Designing a minibinder against a DNA polymerase III gamma subunit domain-containing protein

The target is a DNA polymerase III gamma subunit domain-containing protein from Candidatus Nealsonbacteria bacterium CG23_combo_of_CG06-09_8_20_14_all_36_125.

Target sequence: MELVSKFCDFLCQKKASEAINFLNEITEKGSDLQEFAKILINYLRQALILRLSGLSAKEAENPLITGLTKEEFQKLEKQAFAFTEGELRNILNLFLEAENKMKYSPIPQLPLELAIIESCGIT

Starting binder: SKQKEILEEIKKKFRRFKRKFKRNPPYRYDYKILKRYVRYARKDKDPDDVKVLRKISRRLFKAFER

Structure prediction before any mutation:
Amino acid sequence: MELVSKFCDFLCQKKASEAINFLNEITEKGSDLQEFAKILINYLRQALILRLSGLSAKEAENPLITGLTKEEFQKLEKQAFAFTEGELRNILNLFLEAENKMKYSPIPQLPLELAIIESCGIT
Amino acid sequence: SKQKEILEEIKKKFRRFKRKFKRNPPYRYDYKILKRYVRYARKDKDPDDVKVLRKISRRLFKAFER
Repeated sequence: MELVSKFCDFLCQKKASEAINFLNEITEKGSDLQEFAKILINYLRQALILRLSGLSAKEAENPLITGLTKEEFQKLEKQAFAFTEGELRNILNLFLEAENKMKYSPIPQLPLELAIIESCGIT
Repeated sequence: SKQKEILEEIKKKFRRFKRKFKRNPPYRYDYKILKRYVRYARKDKDPDDVKVLRKISRRLFKAFER
């Protein structure tokens, strides 16, 4: 959870290079990229749910978002509102496609790196 | 500048492998994404973006040399 939350900070700030470097660092430390992608996708799903449910969503009163401490929920909420609904939906789809590609990629880091570039809105 | 020279080298490699990207549909999309990042890195002028772009492009080219 902490790694994914920090990674999302780079996405919110549109810092593609930092996000990519962070991904490479955690990979070198032995993190499982498939598991990281799974946790990230769930985190992004929860952010989208927050964005769709509005300002009254609180940890105790939101049945669609569970398993977070109060501090973790507050950070997720802040990150969720750094994006529009459309941006979050697009970002979530990009990482879903990346996760699927990782199953067949000879270089599993590459699908995630390209999803980062797309998520940061680089044109 | 040094950043411009590195970006031009990357663009020449993309041109060289263009037919291979076209013949391999998954990498054709990857090629398009990286071409956009080349444009971004030229505008951004941040040396770190150029370094990261070189690293990612090497991984993509390596996938074709497999």

All structures and binding effects here are computed estimates that experiments would have to confirm.

1. The first variant carries R36V and R39T and is much less likely to bind than the starting design, by the model. In the binder's second helix, Arg36 forms a salt bridge with target Glu118 and rests against Thr123, while Arg39 only grazes Thr123. The variant cannot be placed reliably on the target. Valine cannot replace the salt bridge, a plausible cause, though both replacements also favor helix less than arginine does.

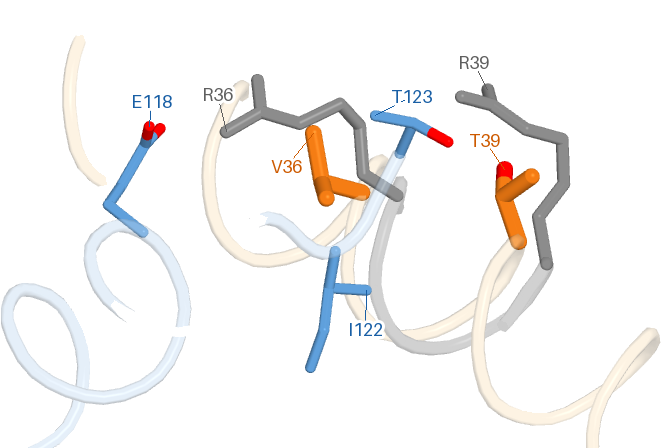
R36V and R39T, laid onto the earlier pose near target Glu118, Ile122 and Thr123, with old side chains gray, new ones orange and target residues blue. Throughout, dashed lines are the polar contacts of just the one model drawn; the text follows the consensus of the predictions, so the two can differ.

2. With R39A, D49M and S57L, the model rates binding as less likely. In the binder's third helix, Met49 trades aspartate's hydrogen bond to target Ser17 for contact with Ala16 and Ser17, while Ala39 and Leu57 make no lasting contact. Binder Tyr27 gains target Pro106 and Leu110, but binder Arg59 loses its hydrogen bond to target Asn24. The added packing may not repay the lost polar interactions.

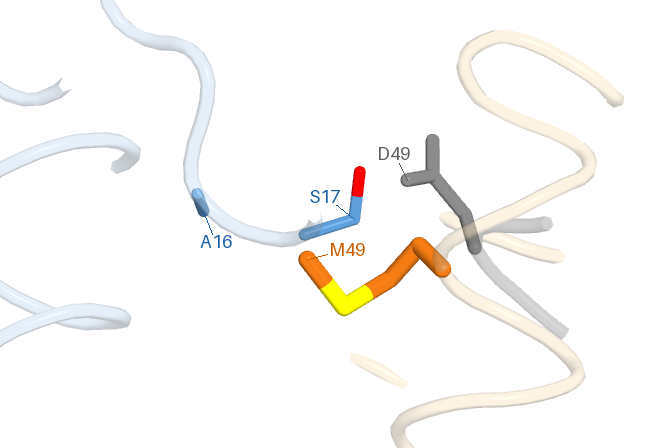
D49M beside target Ala16 and Ser17.

3. Combining L34G, R36L and D49L makes binding far less likely in the model. No dependable pose emerges. Binder Leu34 had covered target Leu114, and glycine both removes that cover and tends to loosen a helix. The leucines also give up the salt bridge to target Glu118 and the hydrogen bond to Ser17, so there are three possible causes.

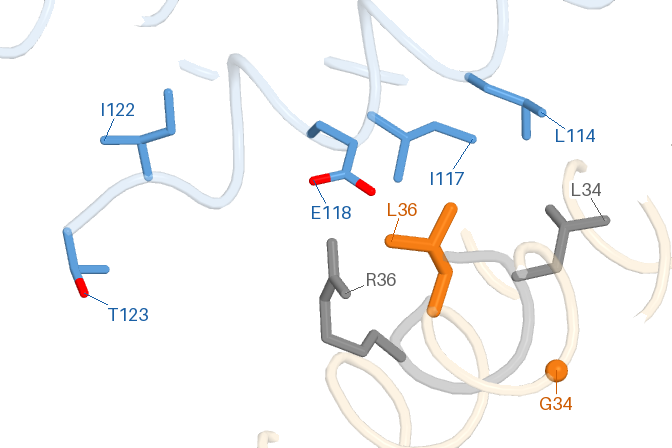
R36L and L34G near target Leu114, Ile117 and Glu118.

4. Y29E and R59T give a variant that is much more likely to bind, by the model, and it becomes the incumbent, the design to beat. Binder Tyr29 had hydrogen-bonded to target Glu118, whereas Glu29 has no steady partner. Binder Arg59 had hydrogen-bonded to target Asn24 and Gln109 and paired with Glu113, whereas Thr59 simply touches Ile107. Lost contacts do not explain a gain. Perhaps smaller side chains let the helices seat better, but neither replacement is tested alone.

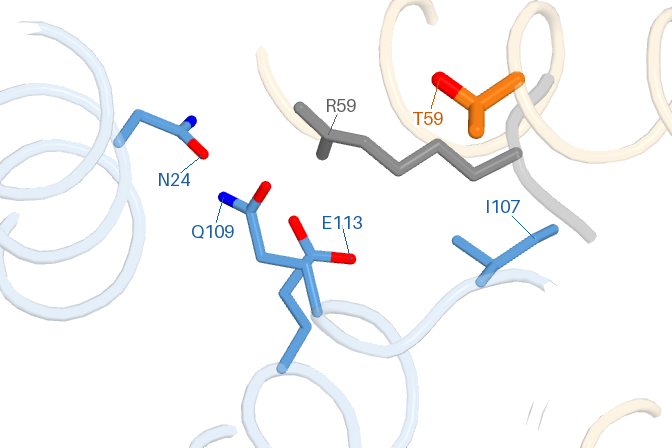
R59T among target Asn24, Ile107, Gln109 and Glu113.

5. Adding Y27F, Y37A and L60I makes binding more likely again, by the model, and all three pass into the new incumbent. Binder Phe27 keeps target Leu110 but loses Pro106 and tyrosine's hydrogen bond to the Ile107 backbone. Ala37 only brushes target Ile117 and Ile122, where tyrosine lay firmly, while Ile60 settles against Ile107 and Leu110, which leucine scarcely reached. The pose shifts: binder Phe21 and Asn24 meet target Pro106, and binder Asp30 gains a salt bridge to Lys101. Removing the large ring may permit this reseating, although the credit belongs to the set.

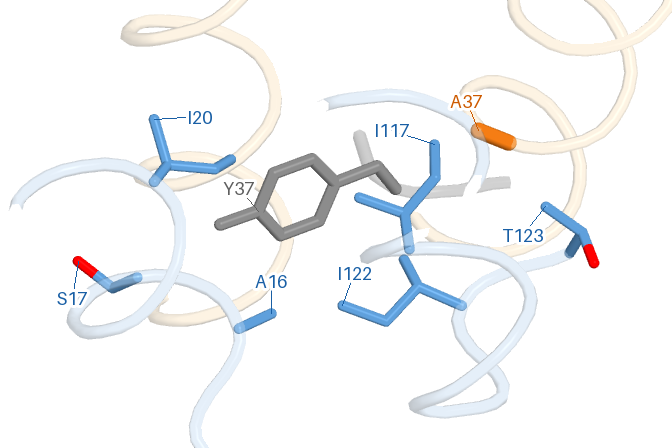
Y37A near target Ile117, Ile122 and Thr123.

6. A variant with K22P and A63V is far less likely to bind than the incumbent, the model predicts. Its position on the target becomes uncertain. Binder Ala63 sits against target Ile107, where a branched valine may crowd the fit. Binder Lys22 has no steady target contact, but proline could distort its loop.

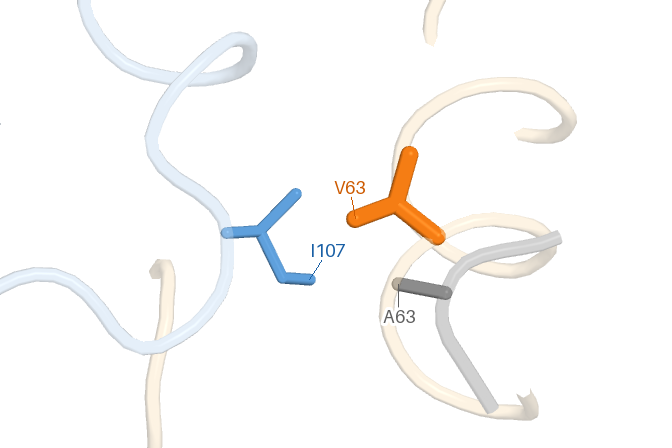
A63V, laid onto the earlier pose beside target Ile107.

7. Next come A37V and A63L, and the modelled likelihood of binding falls sharply. Both enlarge a binder alanine facing target isoleucines, Ile117 and Ile122 for position 37 and Ile107 for position 63. Hydrophobic side chains suit such neighbors chemically, yet no reliable complex forms, suggesting that this pose lacks room for at least one of them.

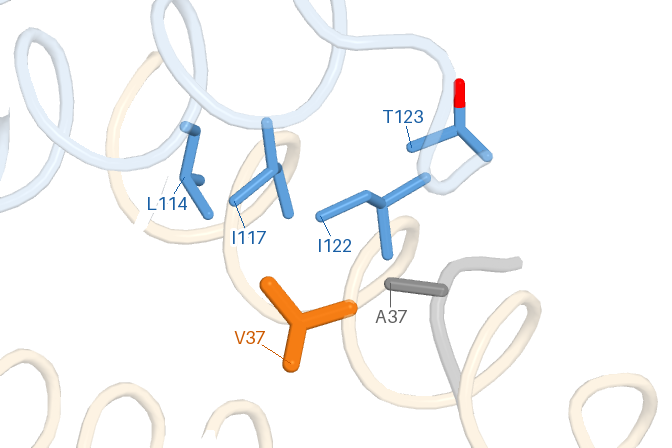
A37V, laid onto the earlier pose near target Leu114, Ile117 and Ile122.

8. The pair N24D and I33L leaves the binder much less likely to bind, by the model. In the incumbent, the binder's loop residue Asn24 hydrogen-bonds to the backbone of target Tyr104 and touches Pro106, while binder Ile33 lies against Leu114 and Glu118. The variant finds no clear pose. Aspartate adds charge and lacks asparagine's hydrogen-bond donor, and leucine branches differently from isoleucine, so either could disturb the fit.

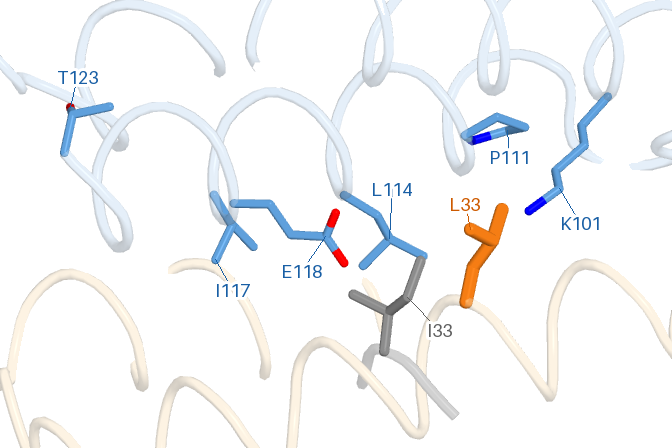
I33L near target Leu114, Ile117 and Glu118.

9. With Q3L and N24H, binding is about as likely as before in the model, and the incumbent stays. Binder position 3 has no lasting target contact either way, and His24 gives up target Tyr104 and Pro106. Elsewhere, binder Phe17 reaches target Leu110, while binder Glu29 approaches the like-charged Glu97. The Asn24 contacts thus seem dispensable, which points suspicion in the previous variant toward the new charge or I33L.

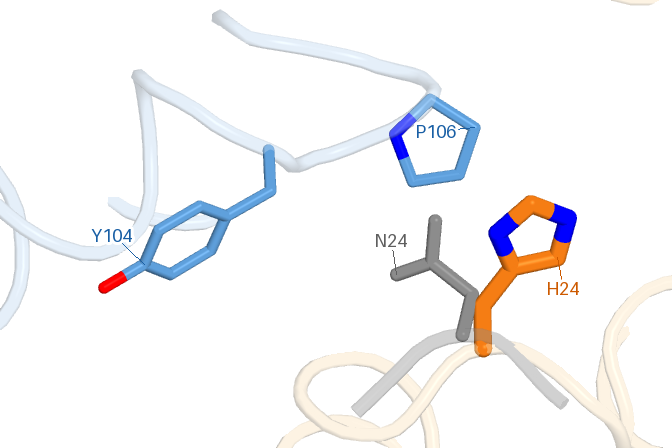
N24H beside target Tyr104 and Pro106.

10. The model finds binding far less likely after F21Y, E29D and T59K. In the incumbent, binder Phe21 touches target Pro106, Glu29 lies against Lys101, and Thr59 contacts Gln109 and hydrogen-bonds to Glu113. Lysine might seem a good partner for that glutamate, but the variant has no trustworthy pose. Long, positive side chains may fit poorly at 59, as the fourth variant also suggests, though the added hydroxyl at 21 or the shorter acid at 29 could be responsible.

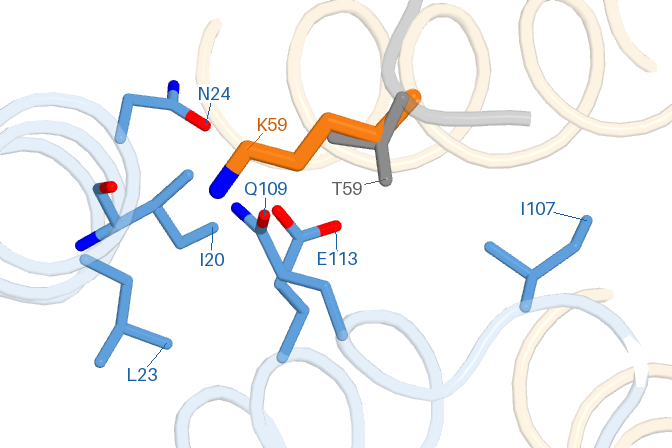
T59K, laid onto the earlier pose near target Ile107, Gln109 and Glu113.

11. D49M and K62R make the binder less likely to bind, according to the model. Binder position 49 leaves target Ile122 for Ala16 and Ser17, while position 62 remains without a steady partner. The pose shifts, adding contacts with target Ile117 and Thr123 but pulling binder Phe21 and Asn24 off Pro106, and Pro26 off Tyr104. Methionine at 49 has now accompanied two setbacks, and here it may favor one end of the interface at the other's expense.

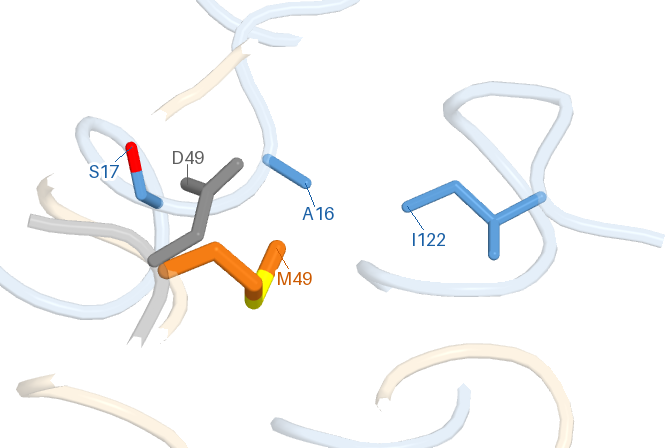
D49M near target Ala16, Ser17 and Ile122, with the old binder laid onto the new pose.

12. The variant bearing I33K, A37S and I60K is, by the model, much less likely to bind. It cannot be docked with any certainty. Binder Ile33 and Ile60 had covered target Leu114, Ile107 and Leu110, and burying lysine's charge against such side chains is probably costly. Ser37 adds a further polar group near target Ile117.

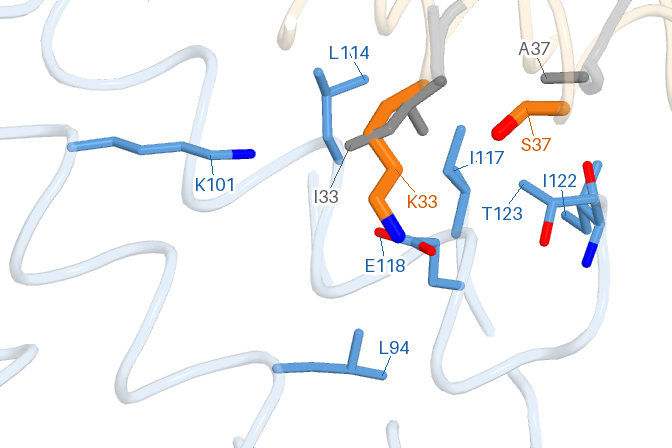
I33K and A37S, laid onto the earlier pose near target Leu114, Ile117 and Glu118.

13. Under F21M and A37E, the predicted chance of binding drops steeply. No convincing pose remains. Methionine removes the binder's flat ring from target Pro106, while Glu37 brings a charge toward hydrophobic Ile117 and Ile122 and close to the acidic Glu118. The glutamate looks the poorer match, though it is not tested alone.

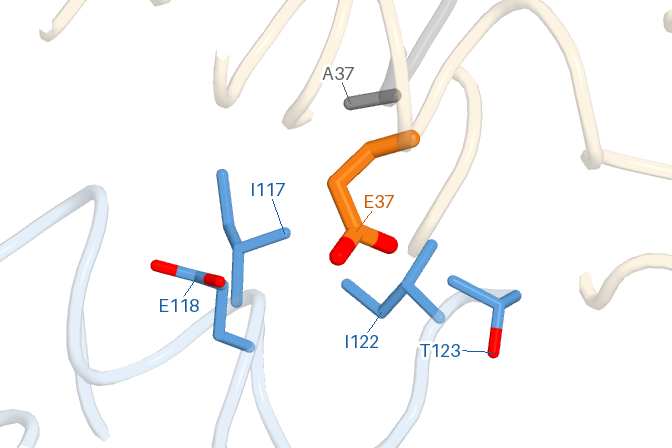
A37E near target Ile117, Glu118 and Ile122.

14. F14L, D30A and F61L together are far less likely to yield binding, by the model. Binder Ala30 loses the salt bridge to target Lys101 and only skims Leu110 and Leu114. Binder Phe27 and Ala37 gain some packing, but Phe21 and Asn24 leave target Pro106, and Ile60 leaves Ile107. Asp30 may be an anchor, although the two replaced phenylalanines, which have no steady target contact, could matter for the binder's own fold.

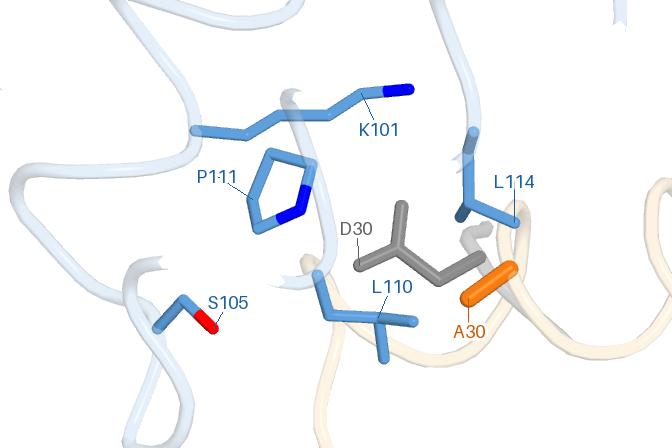
D30A near target Lys101, Leu110 and Leu114.

15. After L7V, K12E and D44E, the model considers binding roughly as likely as for the incumbent, which is kept. None of these binder positions engages the target before or after. Small contact changes elsewhere seem to balance, as binder Phe27 gains target Pro106, Arg36 gains Thr123, and Asp30 loses Leu110.

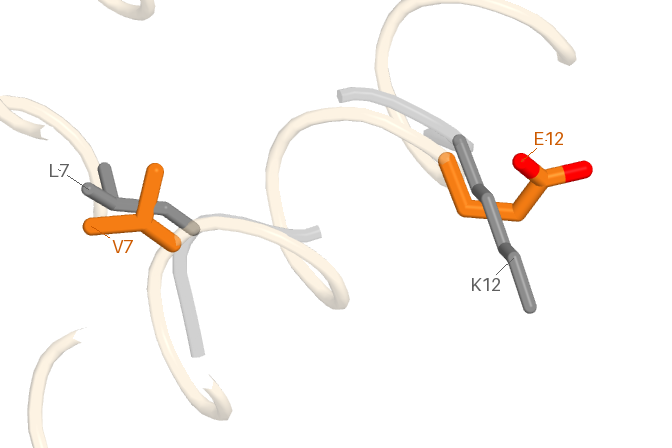
L7V and K12E, with no target residue close enough to draw.

16. E29Y, K55F and A63R produce a variant that the model judges much less likely to bind. Its placement is unresolved. Binder Lys55 had stretched along target Ser17 and Ile20 and hydrogen-bonded to Asn21, a bond phenylalanine cannot make. Tyr29 removes the acid beside target Lys101, and Arg63 is another large occupant facing Ile107, so the causes cannot be separated.

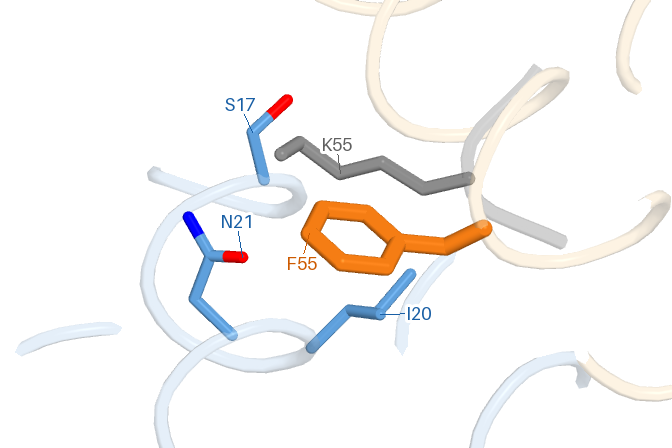
K55F beside target Ser17, Ile20 and Asn21.

17. With Y40W, V52W and I56H, binding becomes far less likely, by the model. In the incumbent, binder Tyr40 covers target Ile122 and Thr123, Val52 fits among Ala16, Ser17 and Ile122, and Ile56 meets Ile20, Glu113 and Ile117. The variant adopts no dependable pose, probably because two tryptophans and a polar ring overfill a close-fitting surface.

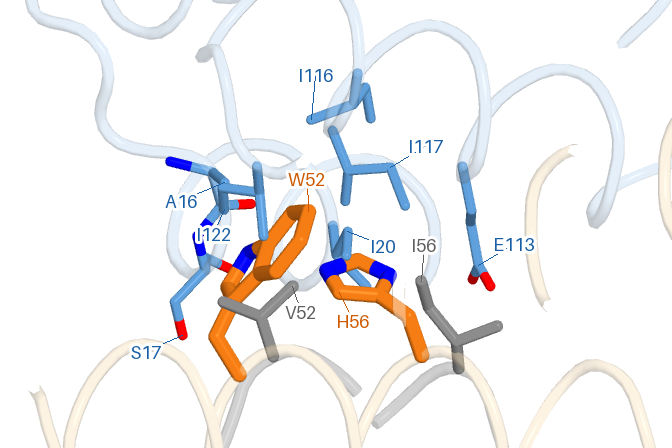
V52W and I56H, laid onto the earlier pose near target Ala16, Ile20, Ile117 and Ile122.

18. Pairing L34G with D49Q sharply lowers the modelled likelihood of binding. Glycine strips the binder's leucine from target Leu114, and glutamine lengthens and neutralizes the residue beside target Ile122. As in the third variant, the pose is uncertain, but both variants alter positions 34 and 49 together, so the case for Leu34 rests partly on chemistry.

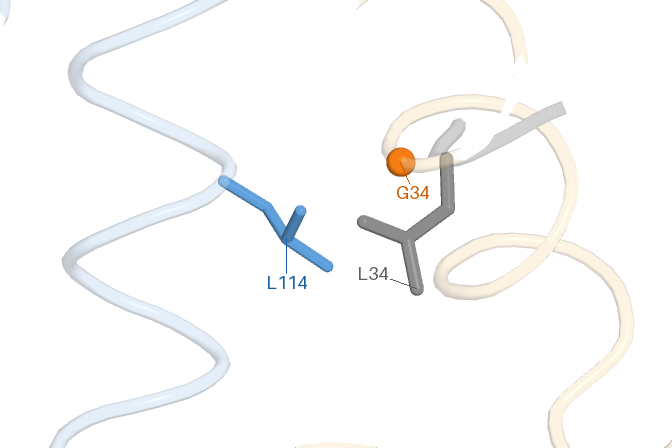
L34G beside target Leu114.

19. A37Q, I56E and K62T leave binding much less likely in the model. No reliable complex appears. Binder Glu56 would put a charge between target Ile20 and Ile117 and next to the like-charged Glu113, while Gln37 adds polar bulk near Ile122. Binder Lys62 had no steady contact, so the other two replacements are the likelier causes.

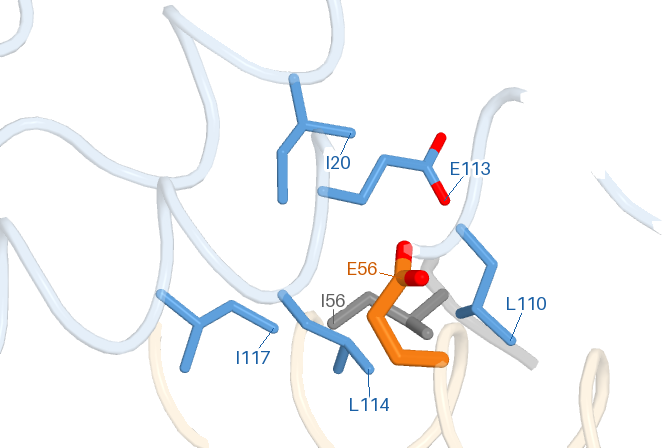
I56E among target Ile20, Glu113 and Ile117.

The best design overall is the fifth variant, carrying Y27F, Y29E, Y37A, R59T and L60I. By the model, it is far more likely to bind than the starting design, and its interface is predicted with confidence.

Final binder: SKQKEILEEIKKKFRRFKRKFKRNPPFREDYKILKRAVRYARKDKDPDDVKVLRKISRTIFKAFER

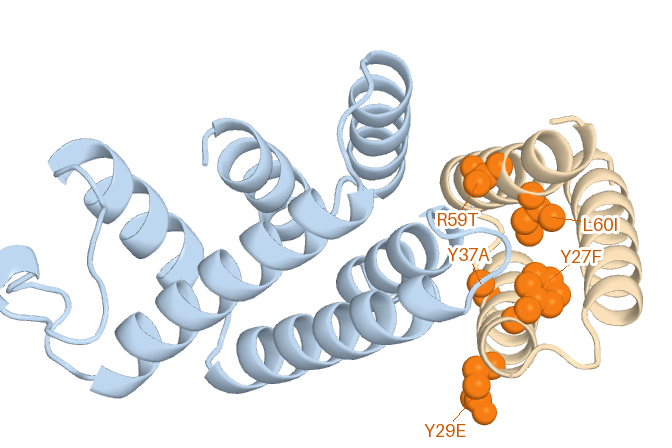
The final complex, with the target pale blue, the binder pale orange and side chains that differ from the start as orange spheres.

The predictions favor a binder that lays its second and third helices over the target's hydrophobic surface with closely fitting nonpolar side chains. Binder Ile33 and Leu34 cover target Leu114, Phe27 and Ile60 cover Leu110, Ile56 meets Ile20 and Ile117, Tyr40 and Val52 meet Ile122, and Phe21 meets Pro106. Around this patch, they favor an acid at binder position 30 for target Lys101, arginine at 36 for Glu118, and lysine at 55 for Asn21. Small residues appear to suit binder positions 37, 59 and 63, with threonine at 59 hydrogen-bonding to target Glu113.

The predictions argue against charges at binder positions 33, 56 and 60, extra bulk at 37, 52 and 63, glycine at 34 and methionine at 49. Since every variant combines replacements, these single-position preferences are inferences. Together they suggest that fit matters more to this target than the number of contacts.